# Nanobody replacements against a Duganella DUF1493 protein

The starting design is a nanobody (VHH) modelled against a DUF1493 family protein from an unclassified Duganella, possibly a single domain of it.

Target: MKNYIWNELENFVRKEVGVFPAKILKRDTSLEDDLDVTGDDSDIFMEKFFGHFQVNVGDFDIDRYFSGEGGGLLGMLTKAILLKNAGKPNKIPLTLGMLEKAIVLKIWDTKQIESGI

Starting nanobody: QVQLVESGGGLVQAGGSLRLSCAASGFTSEPLTMAWYRQAPGKEREWVAAIIPSDGSTRYADSVKGRFTISRDNAKNTVYLQMNSLKPEDTAVYYCNVASYDDDGDLYLYWGQGTQVTVSA

Computed backbone of the complex, before any changes:
Amino acid sequence: MKNYIWNELENFVRKEVGVFPAKILKRDTSLEDDLDVTGDDSDIFMEKFFGHFQVNVGDFDIDRYFSGEGGGLLGMLTKAILLKNAGKPNKIPLTLGMLEKAIVLKIWDTKQIESGI
Amino acid sequence: QVQLVESGGGLVQAGGSLRLSCAASGFTSEPLTMAWYRQAPGKEREWVAAIIPSDGSTRYADSVKGRFTISRDNAKNTVYLQMNSLKPEDTAVYYCNVASYDDDGDLYLYWGQGTQVTVSA
Repeated sequence: MKNYIWNELENFVRKEVGVFPAKILKRDTSLEDDLDVTGDDSDIFMEKFFGHFQVNVGDFDIDRYFSGEGGGLLGMLTKAILLKNAGKPNKIPLTLGMLEKAIVLKIWDTKQIESGI
Repeated sequence: QVQLVESGGGLVQAGGSLRLSCAASGFTSEPLTMAWYRQAPGKEREWVAAIIPSDGSTRYADSVKGRFTISRDNAKNTVYLQMNSLKPEDTAVYYCNVASYDDDGDLYLYWGQGTQVTVSA
């Protein structure tokens, strides 16, 4: 039986990100590092993802997976202040395989989505 | 060898009920999810209901909430879909789905061959 969930996810990603037809998408392809989904685009992408696939947001924390970059001098000062006052966060790559798992679970459950890797 | 065998489909009048069964065997570990999907002629396969074995929680597509109930036999890898208050729009081939990890730790989806449900006006 054909894995239709992966096909639906791939079609969604290509449409929303504007991926060239020749680029191969794999389960280990990262939204930010490989597809340049950053800034406001990451918020928009994830909102559309949850809506399109009817996935409950669950415990999804966008700052766990995406850089919250602000531009300009004010953004740089804000980032410096936050880094000084917070523990050093580790960004976890959000991959297409993790999105597929969320679709199957019908909820973003960080523990289950990040396990088995 | 993993096997999924659906049964319980058939022809029923609108307002009637059917109970689908899916006997799952050959799994070496507890599945991540067990679910029902359906596909009407000329339409894409759509999710209907899911149960998560680890905590027993259930989820339903909006189109079937309050009418369909997914459940699981504790002794087993049998999942059921109780379908009540059936409508002609529910006419479709219903597929059992199990998501489970393979030996390499990758998530793999298993599908049954489907069982036809036809709801007449």

Numbering is sequential along each chain, with no antibody scheme. The nanobody's L32, T33, Y101 and L107 gather around the target helix bearing K101, V104 and L105. Its W47 and R59 rest on the following loop, at K106 and I107, while its L109 and W111 reach the target's N-terminus.

All structures and binding effects here are model predictions, and experiments might show otherwise. Each mutant is built from and compared with the reference, the best design so far.

## 1. L32F

Problem: L32 in CDR1 lies against target K101 and L105. What does L32F do?

Solution: Predicted binding is improved, and this mutant becomes the reference. F32 keeps both contacts and adds target V104, probably because its broad ring covers more of the helix's nonpolar face.

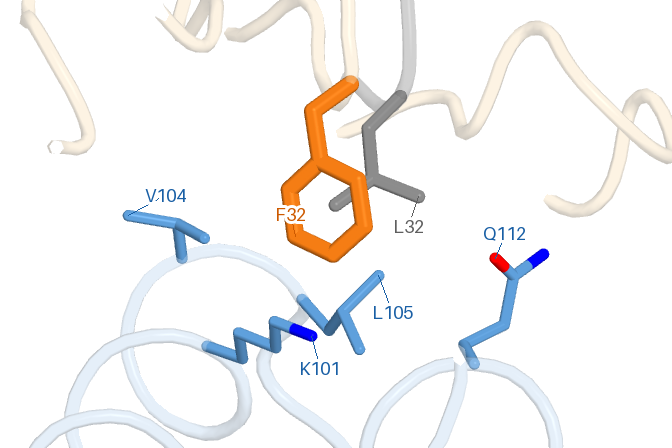
L32F by target K101, V104 and L105, with the old side chain gray, the new one orange and target residues blue. Only one of the repeated predictions is pictured each time, with dashes for its possible hydrogen bonds; the text follows the consensus of the predictions, so the two can differ.

## 2. F32D

Problem: F32 now spans target K101, V104 and L105. How does F32D fare?

Solution: It is predicted to bind far worse, and the model cannot place it reliably. Aspartate could in principle pair with K101, but it likely costs too much to put a short, charged group against valine and leucine.

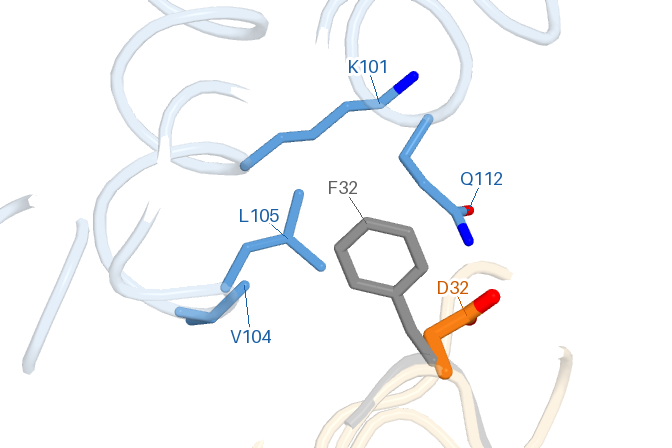
F32D overlaid on the reference pose, by target K101, V104 and L105.

## 3. T33A and L109E

Problem: T33 in CDR1 touches target V104 and L105, and L109 in CDR3 touches target Y4 and I5. What follows from T33A with L109E?

Solution: The pair is expected to enhance affinity and is carried forward. A33 retains only V104. E109 lies against target N3, Y4 and I5 and hydrogen-bonds to the backbone of Y4, I5 and W6, while the nanobody's W111 gains a bond to the target's M1 backbone. A helix's first turn has free NH groups that suit a carboxylate, which may outweigh repulsion from nearby target E100. Neither replacement is tested alone here, so the credit is shared.

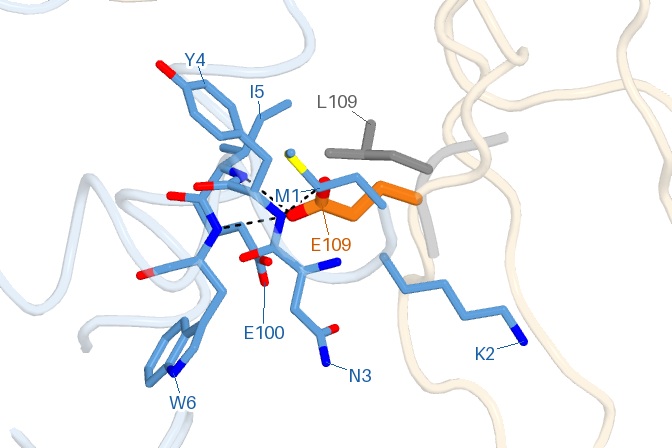
L109E by target N3, Y4, I5, W6 and E100.

## 4. N97D

Problem: N97, at the base of CDR3, only grazes target I5. What happens with N97D?

Solution: Predicted binding is reduced. D97 forms a salt bridge with target K106, and the nanobody's R59 forms another with target D109. However, the pose shifts and framework R45 loses its packing and backbone hydrogen bond with target Y4. The new bonds apparently fail to repay that disturbance.

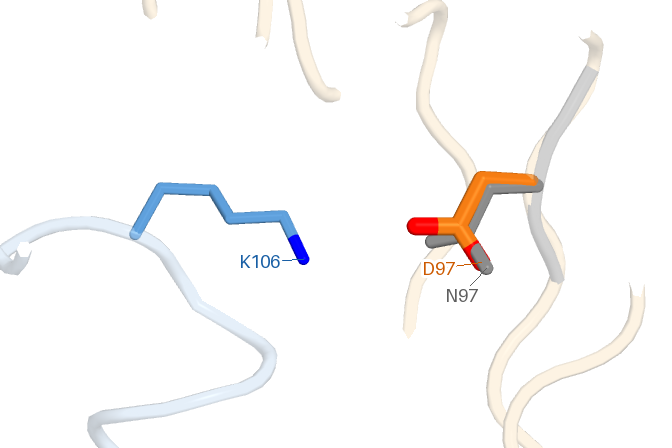
N97D by target K106, with the old binder overlaid on the new pose.

## 5. F32L and S57A

Problem: In this reference, F32 contacts target V104, L105 and Q112, while S57 in CDR2 has no stable partner. What do F32L and S57A do together?

Solution: They are predicted to impair binding greatly. L32 holds V104 and L105 but misses Q112, and A57 remains unengaged. The pose shifts, again separating the nanobody's R45 from target Y4. Losing the ring is a plausible cause, though either replacement could contribute.

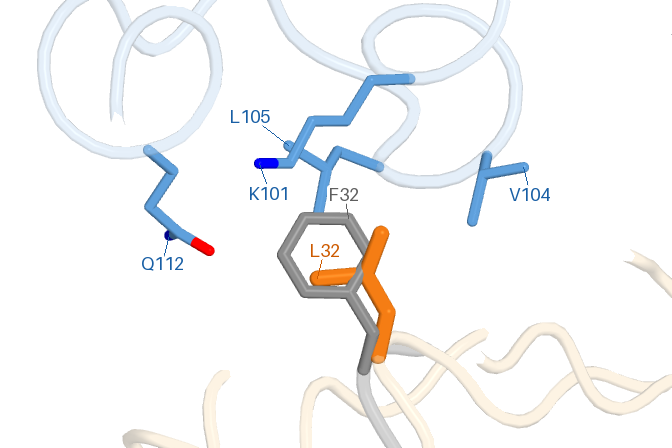
F32L by target V104, L105 and Q112.

## 6. E109W

Problem: The nanobody's E109 hydrogen-bonds to the backbone of target Y4, I5 and W6. What is the effect of E109W?

Solution: Predicted binding is sharply reduced, and no dependable pose emerges. Tryptophan cannot accept those hydrogen bonds, and its bulk may fit poorly at the helix tip.

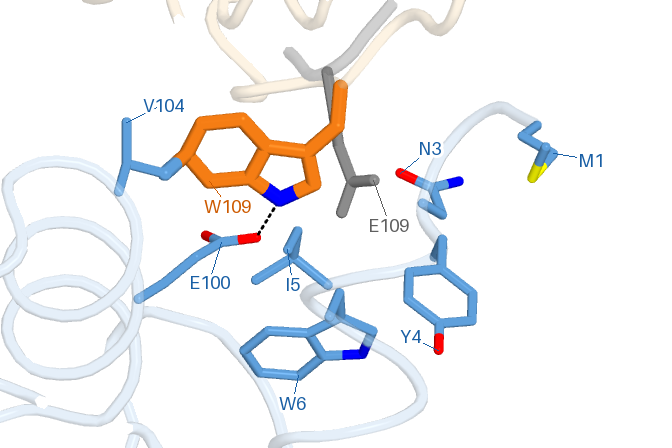
E109W by target Y4, I5, W6 and E100.

## 7. R59N and E109L

Problem: R59 in CDR2 lies against target N56, K106 and I107 and bonds to the K106 backbone, while E109 holds the N-terminal helix. How do R59N and E109L fare?

Solution: This mutant is predicted to bind much worse, in a different pose. N59 merely brushes target G71 and M76. L109 lands on target E47, F50 and V57, with a backbone hydrogen bond to Q54. Changing two anchors at once probably lets the nanobody leave its site.

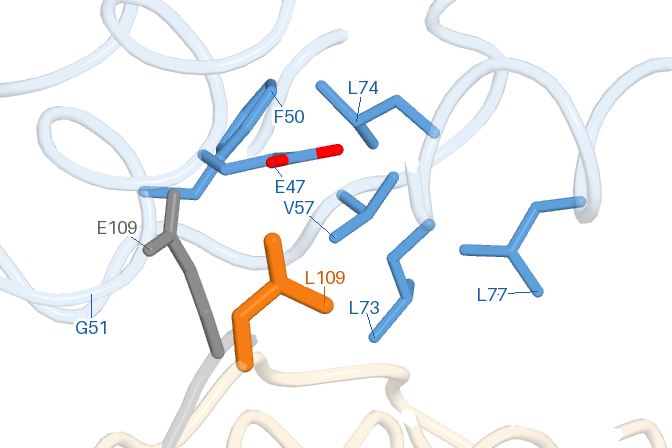
E109L by target E47, F50 and V57, with the old binder overlaid on the new pose.

## 8. Y108D

Problem: Y108 in CDR3 makes no lasting contact with the target. What does Y108D do?

Solution: It is expected to enhance affinity greatly and joins the reference. D108 has no steady partner either. Elsewhere, the nanobody's S54 gains a hydrogen bond to target Q112, and its D55 approaches the like-charged target D109. These contacts do not readily explain so large a gain, which may come from loop shape or overall charge.

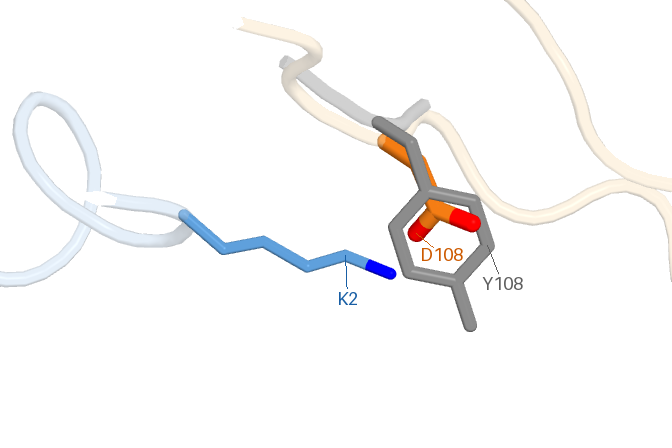
Y108D by target K2.

## 9. F32N

Problem: F32 now touches target K101, V104, L105 and Q112. What about F32N?

Solution: Predicted binding is heavily reduced, with no trustworthy pose. Neutral asparagine fares like aspartate, suggesting that the trouble lies in a small polar side chain, charged or not.

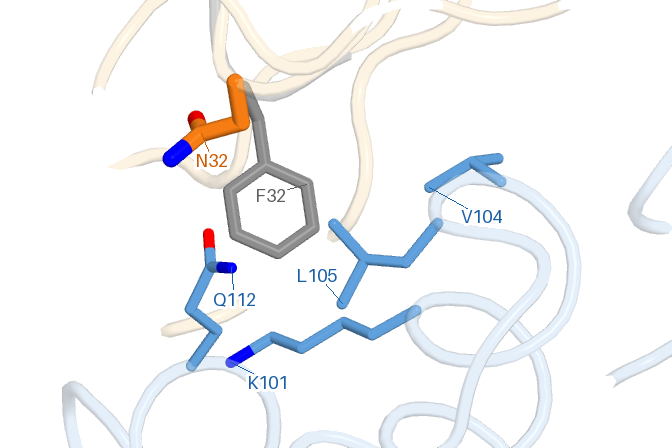
F32N overlaid on the reference pose, by target K101, V104, L105 and Q112.

## 10. I52V and R59A

Problem: In CDR2, I52 rests on target L105, and R59 on target K106 and I107. What comes of I52V with R59A?

Solution: The pair is predicted to impair binding severely, and the model settles on no clear arrangement. Both replacements shorten side chains, probably removing packing from adjoining parts of the site, but their shares cannot be separated.

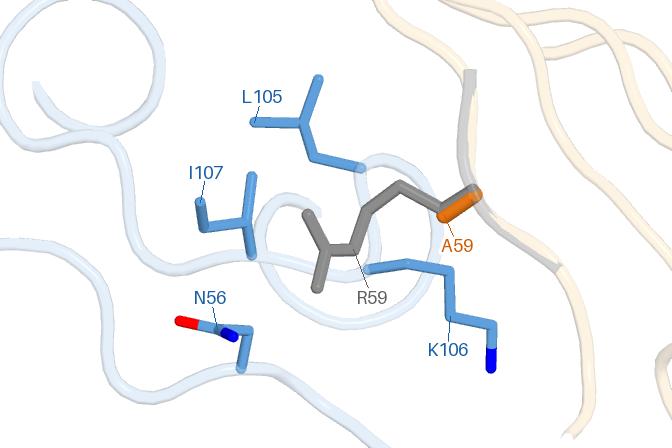
R59A overlaid on the reference pose, by target L105, K106 and I107.

## 11. Y101D

Problem: Y101 in CDR3 both packs against and hydrogen-bonds to target K101. How does Y101D fare?

Solution: It is predicted to bind far worse, and its placement is uncertain. Although aspartate complements the lysine's charge, it likely lacks the reach and flat surface with which tyrosine supports that long side chain.

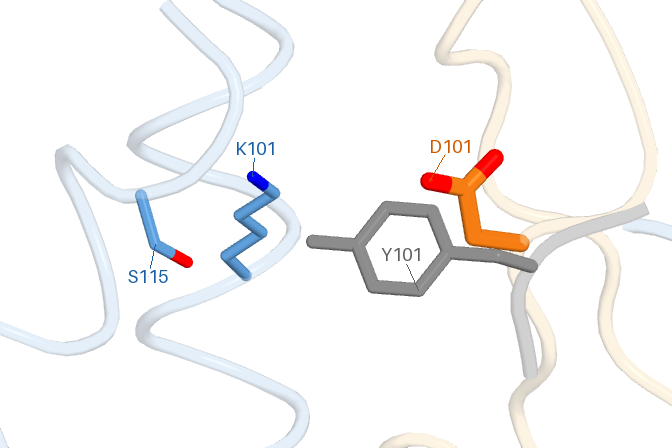
Y101D by target K101 and S115.

## 12. R59L

Problem: The nanobody's R59 lies along target K106 and I107. What does R59L change?

Solution: It is expected to reduce affinity. L59 keeps both contacts, and the nanobody's R45 and L107 pick up target M1 and E100, respectively. Yet its F32 and S54 both lose target Q112. Arginine's length or polar tip may help seat this edge of the interface.

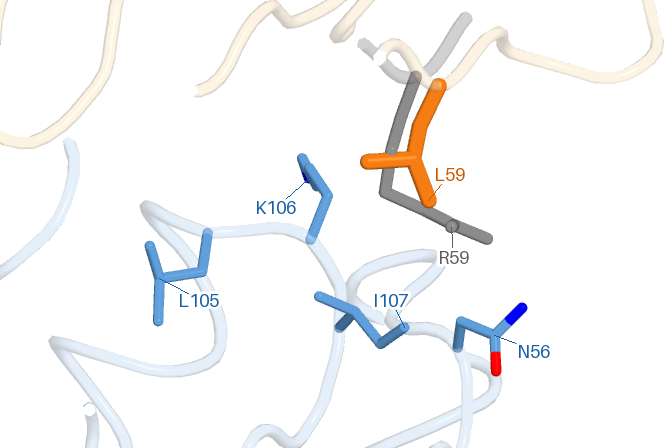
R59L by target K106 and I107.

## 13. F32L

Problem: With F32 on target K101, V104, L105 and Q112, what does F32L do by itself?

Solution: Predicted binding is greatly reduced. L32 keeps the first three contacts but misses Q112, as does the nanobody's S54, while its L107 gains target E100. This isolates the value of phenylalanine, whose ring seems to bridge the helix and Q112.

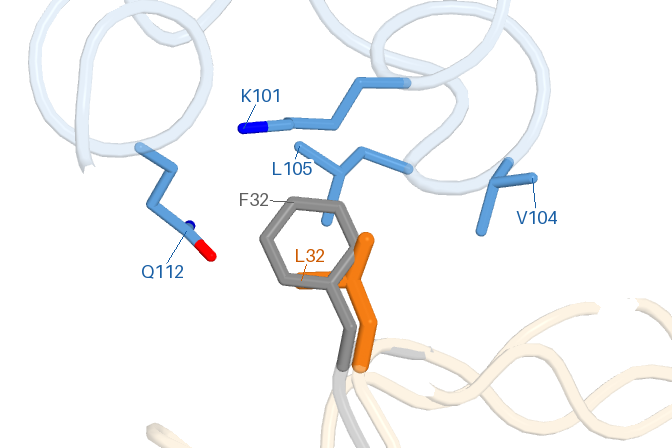
F32L by target K101, V104, L105 and Q112.

## 14. F32W

Problem: The nanobody's F32 stretches from target K101, across V104 and L105, to Q112. What follows from F32W?

Solution: This mutant is predicted to bind much worse. W32 touches only L105 and Q112, and the nanobody's L107 takes up contact with V104. Being aromatic is apparently insufficient, as the larger ring may not settle against the helix.

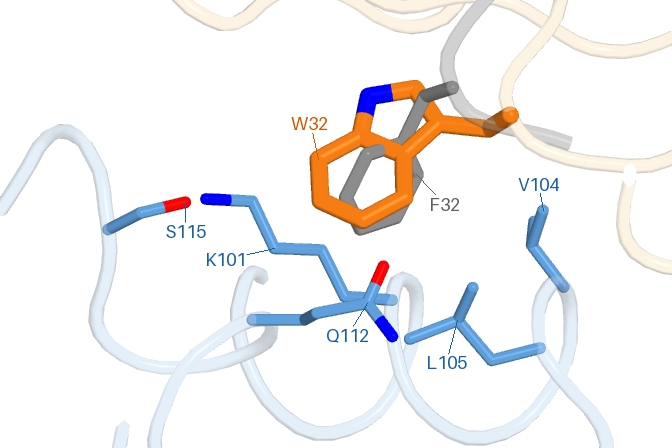
F32W by target K101, V104, L105 and Q112.

## 15. E109S

Problem: The nanobody's E109 caps the target helix at Y4, I5 and W6. How does E109S fare?

Solution: Predicted binding is reduced. S109 only skims target K2 and I5, and the bond between nanobody S54 and target Q112 also disappears. Serine can form hydrogen bonds but is probably too short to reach this backbone.

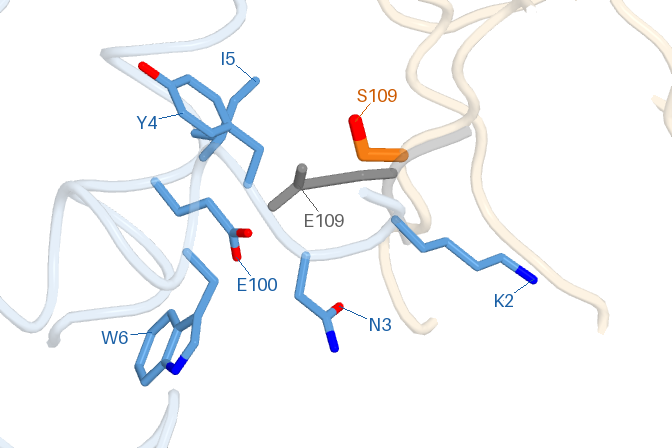
E109S by target K2, Y4, I5 and W6.

## 16. A50G and L107H

Problem: A50 in CDR2 lightly touches target V104 and K106, and L107 in CDR3 leans on target K101. What do A50G and L107H do?

Solution: Together they are expected to reduce affinity sharply, and no reliable pose is found. Glycine may loosen the CDR2 strand, and histidine may suit the lysine's hydrocarbon stem less than leucine does. Either could be responsible.

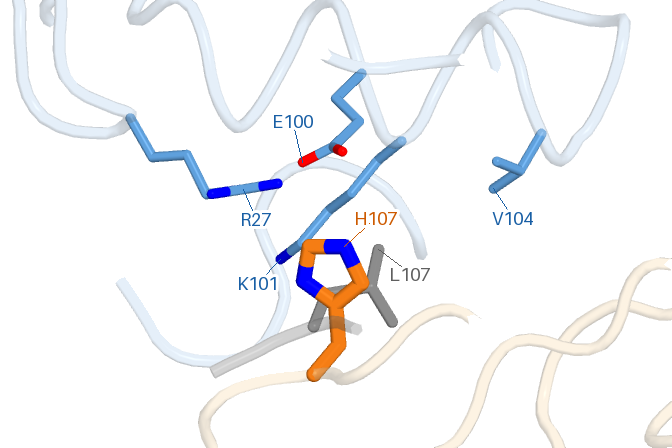
L107H overlaid on the reference pose, by target E100, K101 and V104.

## 17. E109G

Problem: The nanobody's E109 packs against target N3, Y4 and I5 alongside its backbone bonds. What is the effect of E109G?

Solution: It is predicted to impair binding greatly. G109 has just a faint contact with target K2. Relief from the like charge of target E100 seems to count for little beside the lost packing and hydrogen bonds.

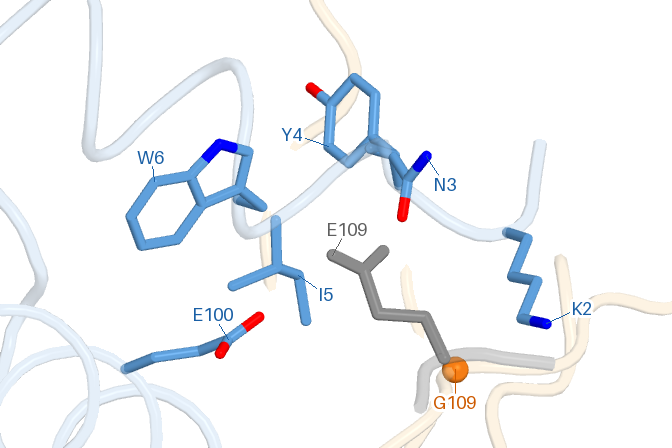
E109G by target K2, Y4, I5, W6 and E100.

## 18. I52L

Problem: I52 in CDR2 sits against target L105. What happens with I52L?

Solution: It is predicted to bind far worse. L52 still touches L105, and the nanobody's L107 gains target V104, but its F32 loses target K101 and its S54 loses target Q112. Moving the side chain's branch point may unsettle neighbouring residues.

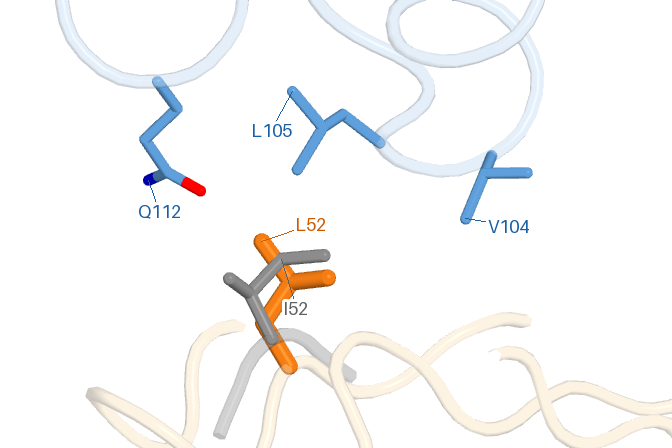
I52L by target V104, L105 and Q112.

## What this target wants

The best design is mutant 8, carrying L32F, T33A, Y108D and L109E. It is predicted to bind far better than the start, with a confidently modelled interface.

Final nanobody: QVQLVESGGGLVQAGGSLRLSCAASGFTSEPFAMAWYRQAPGKEREWVAAIIPSDGSTRYADSVKGRFTISRDNAKNTVYLQMNSLKPEDTAVYYCNVASYDDDGDLDEYWGQGTQVTVSA

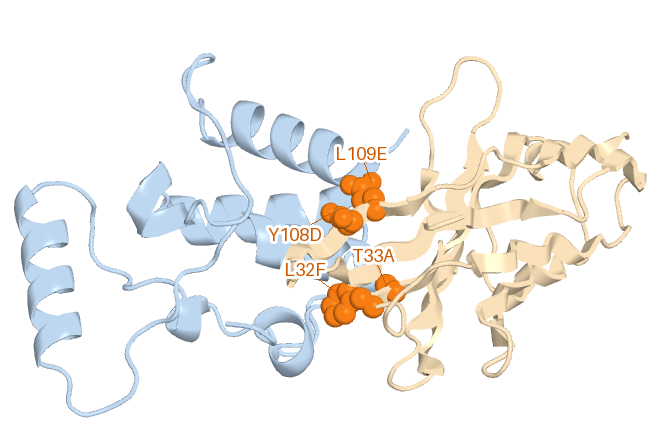
The final complex, with the target pale blue, the binder pale orange and side chains that differ from the start as orange spheres.

On the target's K101, V104 and L105 face, the predictions favor closely fitted nonpolar side chains: phenylalanine at nanobody position 32, isoleucine at 52 and a hydrogen-bonding tyrosine at 101. At the target's N-terminal helix they favor glutamate at 109, long enough to accept backbone hydrogen bonds, with the nanobody's R45 and W111 packed alongside. Arginine is preferred at 59, against target K106 and I107. Aspartate is favored at 108 despite having no steady contact.

The predictions argue against small polar residues at 32 or 101, a larger ring at 32, and short or bulky substitutes at 109. They also discourage leucine at 32 or 52, however conservative it looks, and salt bridges gained at the cost of existing packing.